# Editing a minibinder against a RimJ/RimL family acetyltransferase

The target is a RimJ/RimL family protein N-acetyltransferase from Propionibacterium cyclohexanicum.

Target sequence: MARILADPALYAYIDDTPLDEEQLAARYESQTSRWDSATTKWRNWVVRLKPAQCAIGYVQATIEPHECILAWVINPQWQGNGYATEAALGVIEQTYAQLGITRFSSTIDRRNAPSRGVAQHLGMAIAAERCGTEDYWTMDME

Starting binder: SLDPVVIDFPADATEAEMRREFLRALRADGLLPPGDEEAGPMTPELEEIFEQLLAEIERARAQ

The predicted pose of the binder on its target:
């Protein structure tokens, strides 16, 4: 499965220039340093389906010192294909790798079966009931 | 397969700054054609996405 946090070089293609392990690590660290947690509060992934080159939804990460709070939306015509799960997984993996945050969470209305399904596929579990009809779902990366 | 465009905002970004960065990132990626960063229209789909992202941020700021 291709990661939703597509390699930043996809639109800055560098073909036929192989990098050794140290050079790849330096490039990755340079990309990570652009994401200084002291200056970035909201990271937004506009999710694009590559063949159609069209936006199909988003994942938003609200970055706190020890927690990344996720919200995801896939447009109705694209739902039912696992895209929200794939997108959120990519966000989780890149955020953990780039920022070292291990706790990921989302607050989801109990009646929102599609979003509950996404949370379950991400490996999240309900940790608390929130006000009204919402639950607080969490997972920890280790 | 999915191919996201990543757009980051700092805690103190204004709506105007967020819109400018949203447009800049989408144009740099090629999801929007080159054009005037401040005046160019977005597709209805991208406009709706921006409004939803902004609404989430405004809700968070109200807490």
């Amino acid at each position: 499965m291709a990661r939703i946090l597509a390699d930043p070089a996809l639109y800055a293609y560098i073909d036929d220039t192989p990098l050794d392990e140290e050079q790849l690590a330096a490039r990755y660290e340079s990309q990570t340093s652009r994401w200084d947690s002291a200056t970035t509060k909201w990271r937004n992934w506009v999710v694009r389906l590559k063949p159609a080159q069209c936006a199909i939804g988003y994942v938003q990460a609200t970055i706190e010192p020890h927690e990344c709070i996720l919200a995801w939306v896939i447009n109705p015509q694209w739902q039912g294909n696992g895209y929200a799960t794939e997108a959120a997984l990519g966000v989780i993996e890149q955020t953990y790798a780039q920022l070292g945050i291990t706790r990921f969470s989302s607050t989801i209305d109990r009646r929102n079966a599609p979003s509950r399904g996404v949370a379950q596929h991400l490996g999240m579990a309900i940790a608390a009931e929130r006000c009204g009809t919402e639950d607080y779902w969490t997972m920890d990366m280790e | 397969s999915l191919d996201p465009v990543v757009i980051d905002f700092p805690a103190d970004a204004t709506e105007a700054e967020m819109r400018r960065e949203f447009l800049r990132a989408l144009r740099a990626d090629g999801l929007l054609p080159p054009g005037d960063e401040e005046a160019g229209p977005m597709t209805p789909e991208l406009e709706e996405i921006f409004e939803q992202l902004l609404a989430e941020i405004e809700r968070a700021r109200a807490q």

None of these binders has been made or assayed; all structures and outcomes are computed predictions.

## Ile7Val/Phe22Ile

With Ile7Val/Phe22Ile, predicted affinity falls far below that of the starting design, which remains the current lead. Binder strand residue Ile7 originally makes backbone hydrogen bonds with target Asn44, while Phe22, in the binder's first helix, rests against target Val46. The variant cannot be placed reliably on the target. Both side chains shrink, so the interface may be left underfilled.

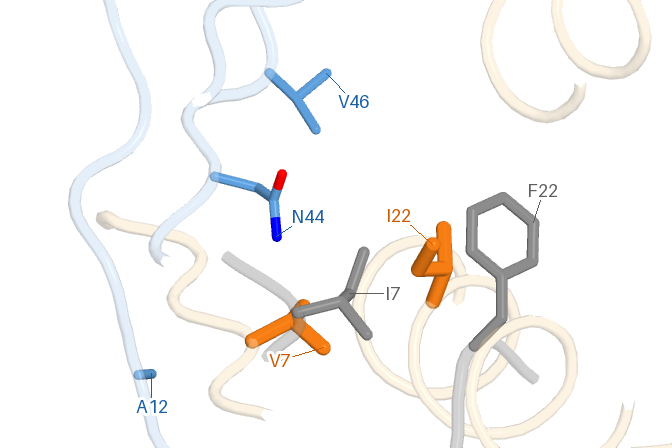
Ile7Val/Phe22Ile, with old side chains in gray, new ones in orange, and target Ala12, Asn44 and Val46 in blue. Each close-up shows one of several predicted models, with close polar atoms joined by dashes; the text counts only contacts that most of the models share.

## Asp3Glu/Glu56Arg

Of the current lead and Asp3Glu/Glu56Arg, the better predicted binder is the variant, and both edits are carried forward. On the binder strand, Glu3 keeps the backbone pairing with target Arg48 but lacks the aspartate's salt bridge. In the binder's second helix, Glu56 only grazes target Tyr58, Gln60 and Ala71, whereas arginine lies against all three and hydrogen-bonds to the tyrosine. Binder Gln52 also gains a hydrogen bond to that ring's hydroxyl-bearing residue. Arginine's longer reach plausibly helps, although neither edit is tested alone.

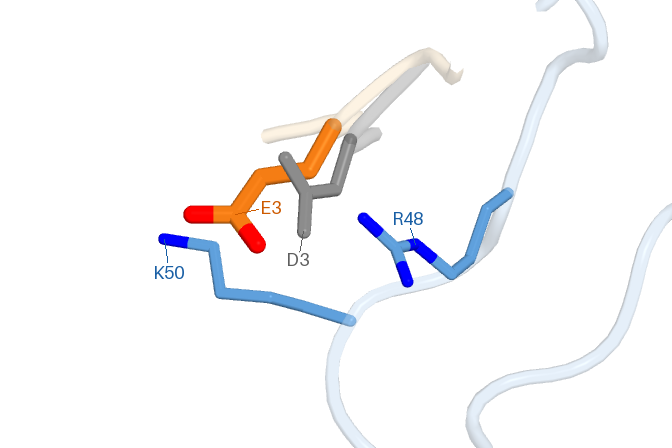
Asp3Glu beside target Arg48 and Lys50, with the old binder laid onto the new pose.

## Ile7Tyr/Ile49Thr

Carrying Ile7Tyr/Ile49Thr, the binder is expected to be far weaker than the current lead. Binder Ile7 pairs with target Asn44, and second-helix Ile49 covers target Val46, Gly57 and Tyr58. No dependable complex emerges after the edits. Tyrosine may crowd the paired strands, and threonine may leave a hydroxyl against a largely nonpolar patch.

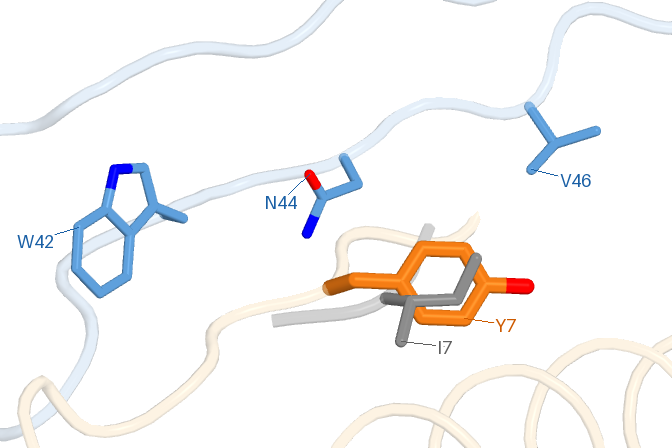
Ile7Tyr overlaid on the earlier pose, near target Trp42, Asn44 and Val46.

## Pro4Ala/Ala39Ser/Ile57Val

Pro4Ala/Ala39Ser/Ile57Val behaves as an improved binder in the prediction and becomes the current lead. Binder positions 4 and 57 still touch target Trp45 and Trp42, respectively, and loop position 39 has no lasting contact in either form. Binder Glu3 exchanges a backbone hydrogen bond to target Arg48 for a salt bridge, while binder Leu26 and Leu31 reach target Val46 and Cys54. Removing proline may let the strand settle more regularly, but the three edits share the result.

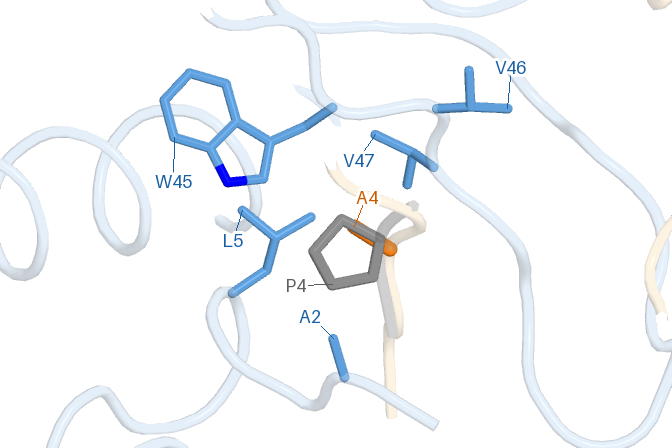
Pro4Ala among target Ala2, Leu5, Trp45, Val46 and Val47.

## Leu2Arg/Val5Ala

Leu2Arg/Val5Ala makes predicted binding much weaker. In the current lead, binder Leu2 nestles among target Val47, Leu49, Tyr83, Glu86 and Ala87, and binder Val5 pairs its backbone with target Val46. The variant has no well-defined binding position. Arginine probably suits that mostly hydrophobic pocket poorly, and alanine favors a strand less than valine does.

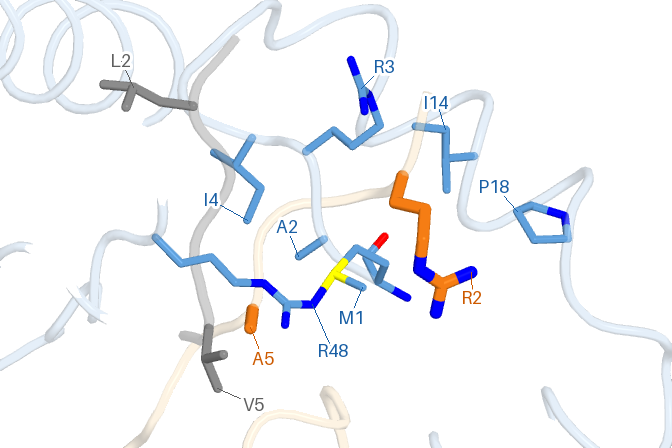
Leu2Arg/Val5Ala overlaid on the earlier pose, with target residues including Met1, Ile4, Ile14 and Arg48.

## Val5Glu/Asp8Val/Leu46Ile

With Val5Glu/Asp8Val/Leu46Ile, the complex is predicted to form far less readily. In the current lead, binder Val5 pairs with target Val46, strand residue Asp8 forms a salt bridge with target Arg43, and second-helix Leu46 just brushes target Val46 and Ala55. The variant's placement is too uncertain to inspect. Valine cannot keep the salt bridge, and glutamate may bring charge into nonpolar surroundings.

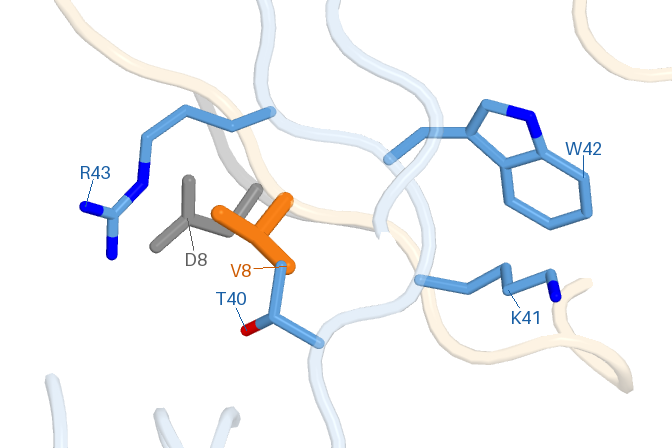
Asp8Val overlaid on the earlier pose, beside target Thr40, Lys41, Trp42 and Arg43.

## Val6Asn/Ala11Asn/Ala60Val

With Val6Asn/Ala11Asn/Ala60Val, computed affinity drops sharply relative to the current lead. On the binder strand, Val6 lies against target Arg43 and Trp45; asparagine keeps only the tryptophan contact and hydrogen-bonds to the backbone of target Asn44. Binder loop position 11 leaves target Lys41, and helix position 60 loses its faint contact with target Trp42. The binder shifts, and its Phe9 loses backbone pairing with target Lys41 and Trp42. This fraying likely outweighs the new contacts.

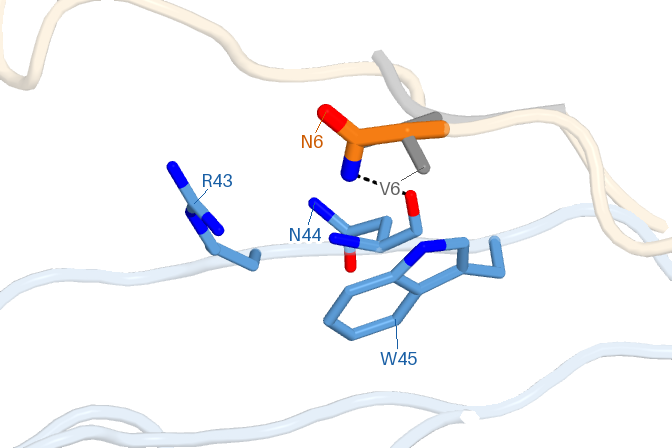
Val6Asn beside target Arg43, Asn44 and Trp45, with the old binder laid onto the new pose.

## Ala4Arg/Leu31Asn/Arg56Tyr

Between Ala4Arg/Leu31Asn/Arg56Tyr and the current lead, the prediction favors the lead by a wide margin. There, binder Ala4 meets target Trp45, loop residue Leu31 meets target Gln53 and Cys54, and binder Arg56 hydrogen-bonds to target Tyr58. The variant yields no trustworthy arrangement. Crowding at position 4, lost hydrophobic contact at 31 and a rigid ring at 56 are all possible causes.

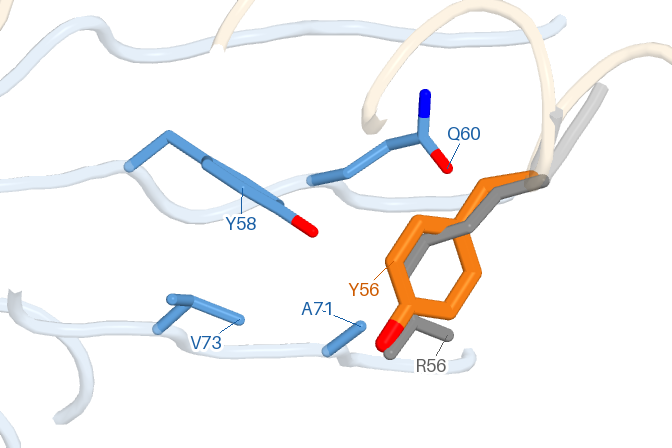
Arg56Tyr overlaid on the earlier pose, near target Tyr58, Gln60, Ala71 and Val73.

## Phe22Val/Arg61Met

Carrying Phe22Val/Arg61Met, the binder is predicted to be much weaker than the current lead. Before the edits, binder Phe22 touches target Val46, and Arg61, late in the second helix, lies against target Trp42. Afterward, the binding position is unresolved. Valine may be too short to replace the ring, and methionine lacks the positive charge that can favor contact with tryptophan.

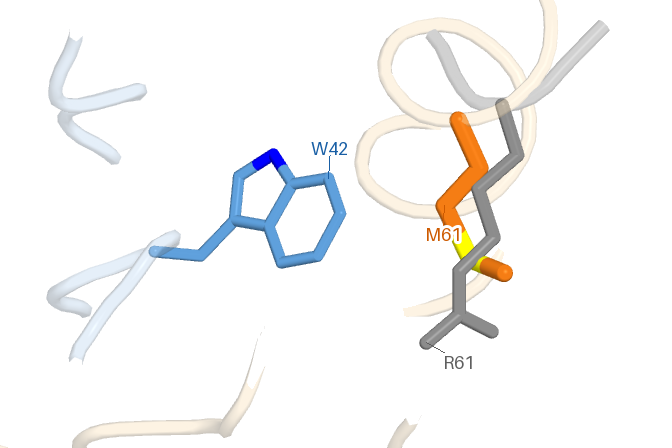
Arg61Met overlaid on the earlier pose, beside target Trp42.

## Leu23Val/Ala25Lys

Leu23Val/Ala25Lys is modelled as an improved binder and becomes the current lead. Neither of these first-helix positions makes sustained contact with the target before or after, so direct contacts do not explain the gain. However, binder Arg24 no longer sits close to target Arg34, which suggests that the edits indirectly relieve repulsion between positive charges.

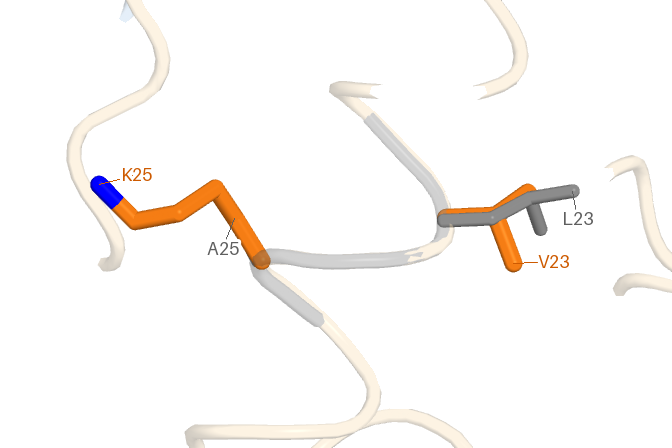
Leu23Val/Ala25Lys, with no target residue near enough to be drawn.

## Asp29Arg/Leu53Pro

Asp29Arg/Leu53Pro greatly weakens predicted binding. In the current lead, first-helix Asp29 forms a salt bridge with target Arg48, and second-helix Leu53 fits against target Asn44, Tyr58 and Gln60. The variant finds no convincing fit. Either edit could be responsible: arginine would face a like charge, and proline tends to break a helix.

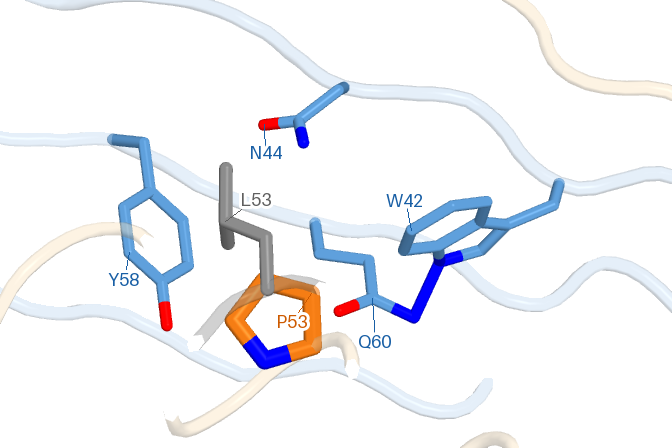
Leu53Pro near target Trp42, Asn44, Tyr58 and Gln60.

## Glu3Arg/Leu31Asn/Gln52Ala

After Glu3Arg/Leu31Asn/Gln52Ala, the complex is expected to form much less readily. The current lead's Glu3 makes salt bridges with target Arg48 and Lys50, its Leu31 touches target Cys54, and its Gln52 hydrogen-bonds to target Tyr58. The variant's contacts cannot be assigned reliably. Charge reversal probably turns attraction into repulsion, while the other edits remove a hydrophobic side chain and a hydrogen-bonding one.

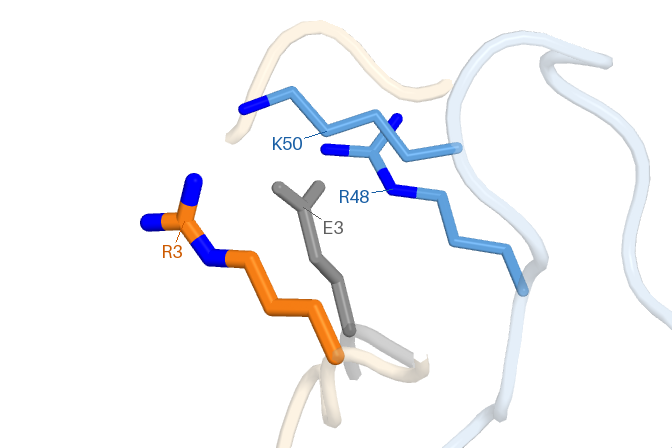
Glu3Arg overlaid on the earlier pose, beside target Arg48 and Lys50.

## Leu53Ile/Val57Ile

With Leu53Ile/Val57Ile, predicted affinity roughly matches that of the current lead, which is retained. Binder Ile53 still meets target Asn44 and Tyr58 but loses the contact and backbone hydrogen bond with target Gln60. Binder position 57 stays against target Trp42, while binder Phe9 parts from target Asn44. These helix positions appear to tolerate this aliphatic exchange despite the lost contacts.

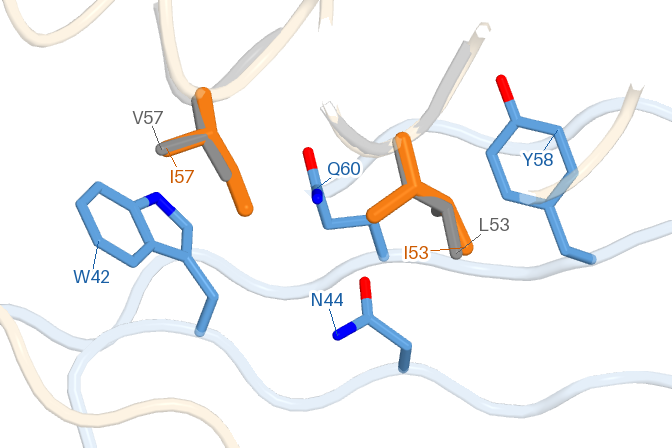
Leu53Ile/Val57Ile facing target Trp42, Asn44, Tyr58 and Gln60.

## Asp8Gln/Val57Leu

Of Asp8Gln/Val57Leu and the current lead, the lead is by far the better predicted binder. Binder Gln8 replaces the salt bridge to target Arg43 with a hydrogen bond and touches target Trp35 instead of Thr40. Binder Leu57 still reaches target Trp42. The binder shifts, however: its Phe9 loses backbone pairing with target Lys41 and side-chain contact with target Trp42, and its Ala11 leaves that lysine. The lost charge pair, the larger leucine or both may dislodge this end of the strand.

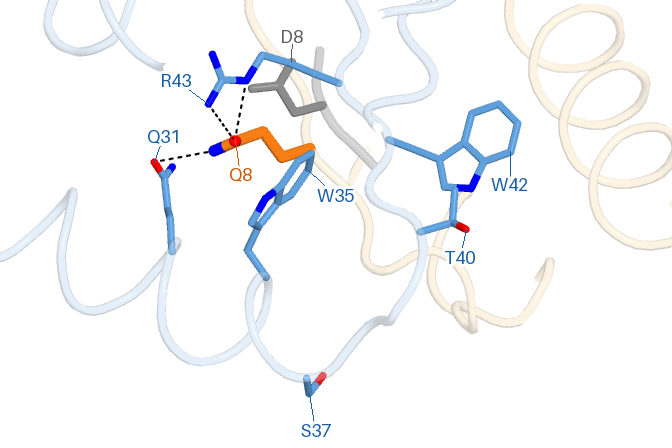
Asp8Gln among target residues including Trp35, Thr40, Trp42 and Arg43.

## Val6Ile/Asp29Glu/Arg56Glu

Carrying Val6Ile/Asp29Glu/Arg56Glu, the binder is expected to be weaker than the current lead. Binder Ile6 preserves valine's contacts with target Arg43 and Trp45. Binder Glu29, though still acidic, makes a backbone hydrogen bond to target Arg48 in place of the salt bridge. The lead's Arg56 now hydrogen-bonds to target Gln60 and reaches Ala71, whereas glutamate merely touches Gln60. The contacts point toward positions 29 and 56 without separating them.

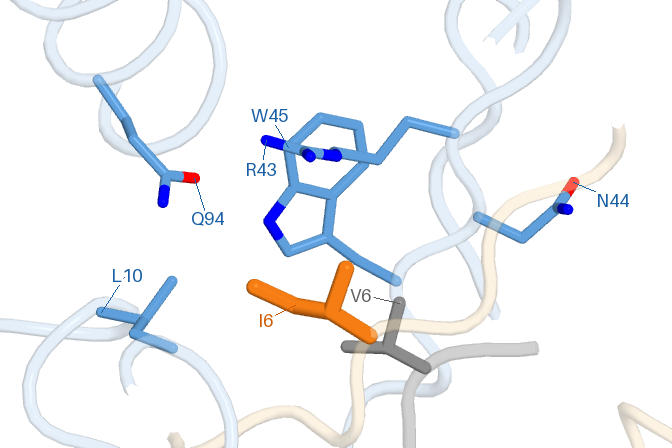
Val6Ile with target Leu10, Arg43, Asn44, Trp45 and Gln94.

## Ala4Ile/Arg56Tyr

Ala4Ile/Arg56Tyr behaves as a severely compromised binder in the prediction. The current lead sets Ala4 against target Trp45 and Arg56 against target Gln60 and Ala71; the variant has no credible bound geometry. Isoleucine may be too bulky beside the tryptophan, and tyrosine may not reproduce arginine's flexible reach. Both appearances of Arg56Tyr accompany a larger residue at position 4, so its own effect is unknown.

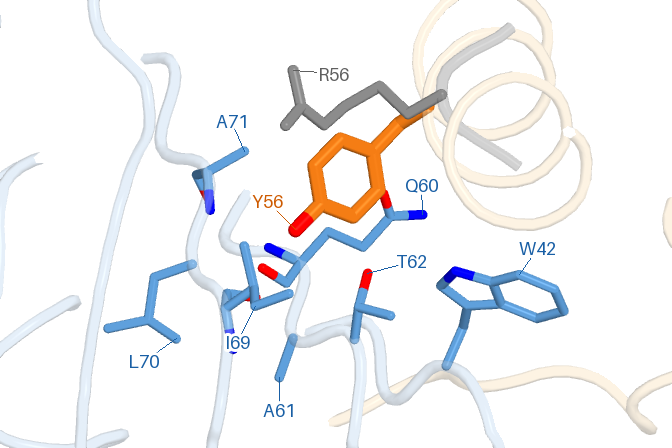
Arg56Tyr overlaid on the earlier pose, with target residues including Trp42, Gln60, Thr62 and Ala71.

## Ala4Val/Leu26Phe

Ala4Val/Leu26Phe makes computed binding far weaker. In the current lead, binder Ala4 adjoins target Trp45, and first-helix Leu26 adjoins target Val46. The variant cannot be positioned with confidence. Both edits add bulk where the partners already touch, so overfilling is a reasonable inference.

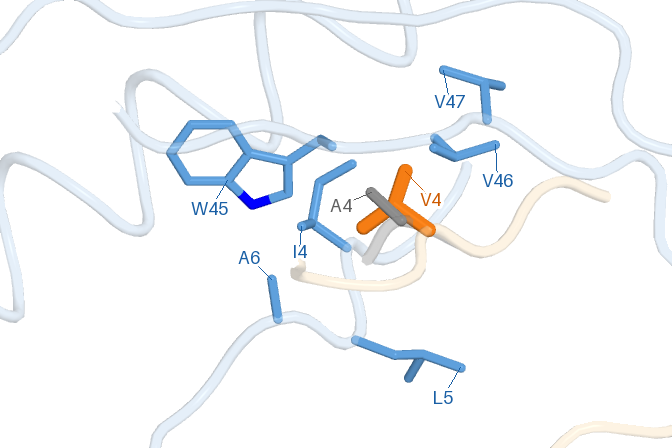
Ala4Val among target residues including Leu5, Trp45, Val46 and Val47.

## Glu21Asp/Ile49Phe

With Glu21Asp/Ile49Phe, the modelled complex forms far less readily. The current lead's Glu21, in the first helix, has no persistent target contact, whereas its Ile49 sits on target Val46, Gly57 and Tyr58. No clear binding mode survives. Phenylalanine may not fit that patch, although aspartate could also destabilize the first helix.

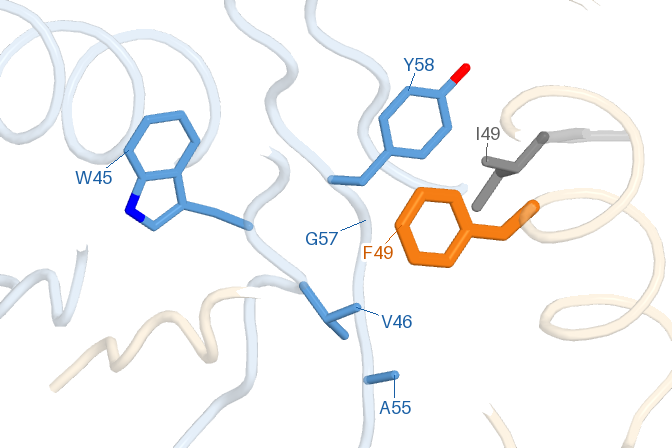
Ile49Phe near target Trp45, Val46, Ala55, Gly57 and Tyr58.

## Phe9Thr/Asp12Glu

With Phe9Thr/Asp12Glu, predicted affinity decreases greatly relative to the current lead. Binder Thr9 keeps phenylalanine's pairing and contact with target Trp42, but loses backbone pairing with target Lys41 and exchanges packing against target Asn44 for a hydrogen bond. Binder Phe22 moves from target Val46 to Asn44, while loop position 12 remains without a regular partner. The new hydrogen bond seems a poor substitute for an aromatic ring.

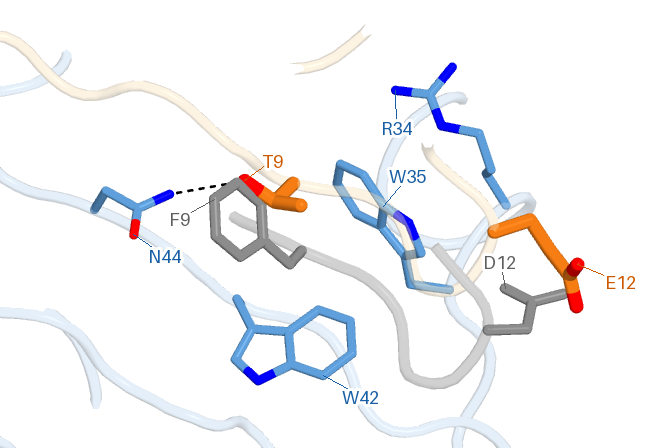
Phe9Thr/Asp12Glu with target Arg34, Trp35, Trp42 and Asn44.

## What this target wants from a binder

The best design overall carries Asp3Glu/Pro4Ala/Leu23Val/Ala25Lys/Ala39Ser/Glu56Arg/Ile57Val and is predicted to bind far better than the start, with a confidently modelled interface.

Final binder: SLEAVVIDFPADATEAEMRREFVRKLRADGLLPPGDEESGPMTPELEEIFEQLLARVERARAQ

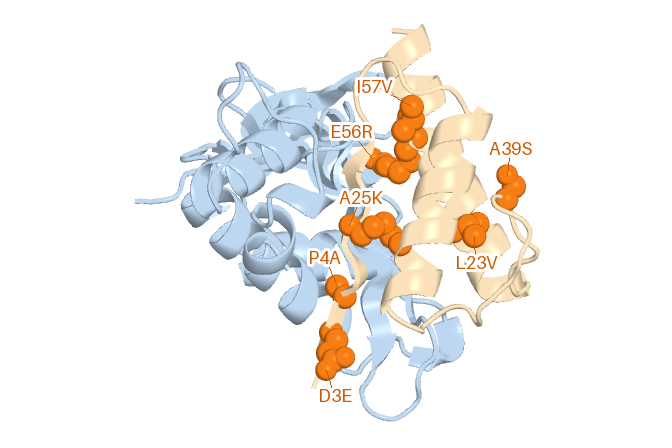
The final complex, with the target in pale blue, the binder in pale orange and side chains that differ from the start as orange spheres.

The predictions favor a binder strand whose positions 3, 5, 7 and 9 pair with the target backbone from Arg48 to Lys41. Because every variant combines edits, individual side-chain preferences are inferences. Along the strand, they point to leucine at 2 for the pocket around target Val47 and Tyr83, a small alanine at 4 beside target Trp45, branched hydrophobic residues at 5 to 7, and phenylalanine at 9 against target Trp42. Acidic residues complement the target's positive charges: binder Glu3 meets target Arg48 and Lys50, binder Asp8 meets target Arg43, and binder Asp29 meets target Arg48.

On the helices, the predictions favor closely fitted hydrophobic side chains, with binder Phe22, Leu26 and Ile49 around target Val46, leucine or isoleucine at 53, and valine or isoleucine at 57. Binder Gln52 and Arg56 supply hydrogen bonds to target Tyr58 and Gln60, and binder Arg61 flanks target Trp42.

The predictions disfavor designs that remove or reverse those acidic charges, put charged or polar residues at the strand's hydrophobic positions, enlarge position 4, resize Ile7 or Ile49, give up the rings at 9 and 22, or place proline in the second helix.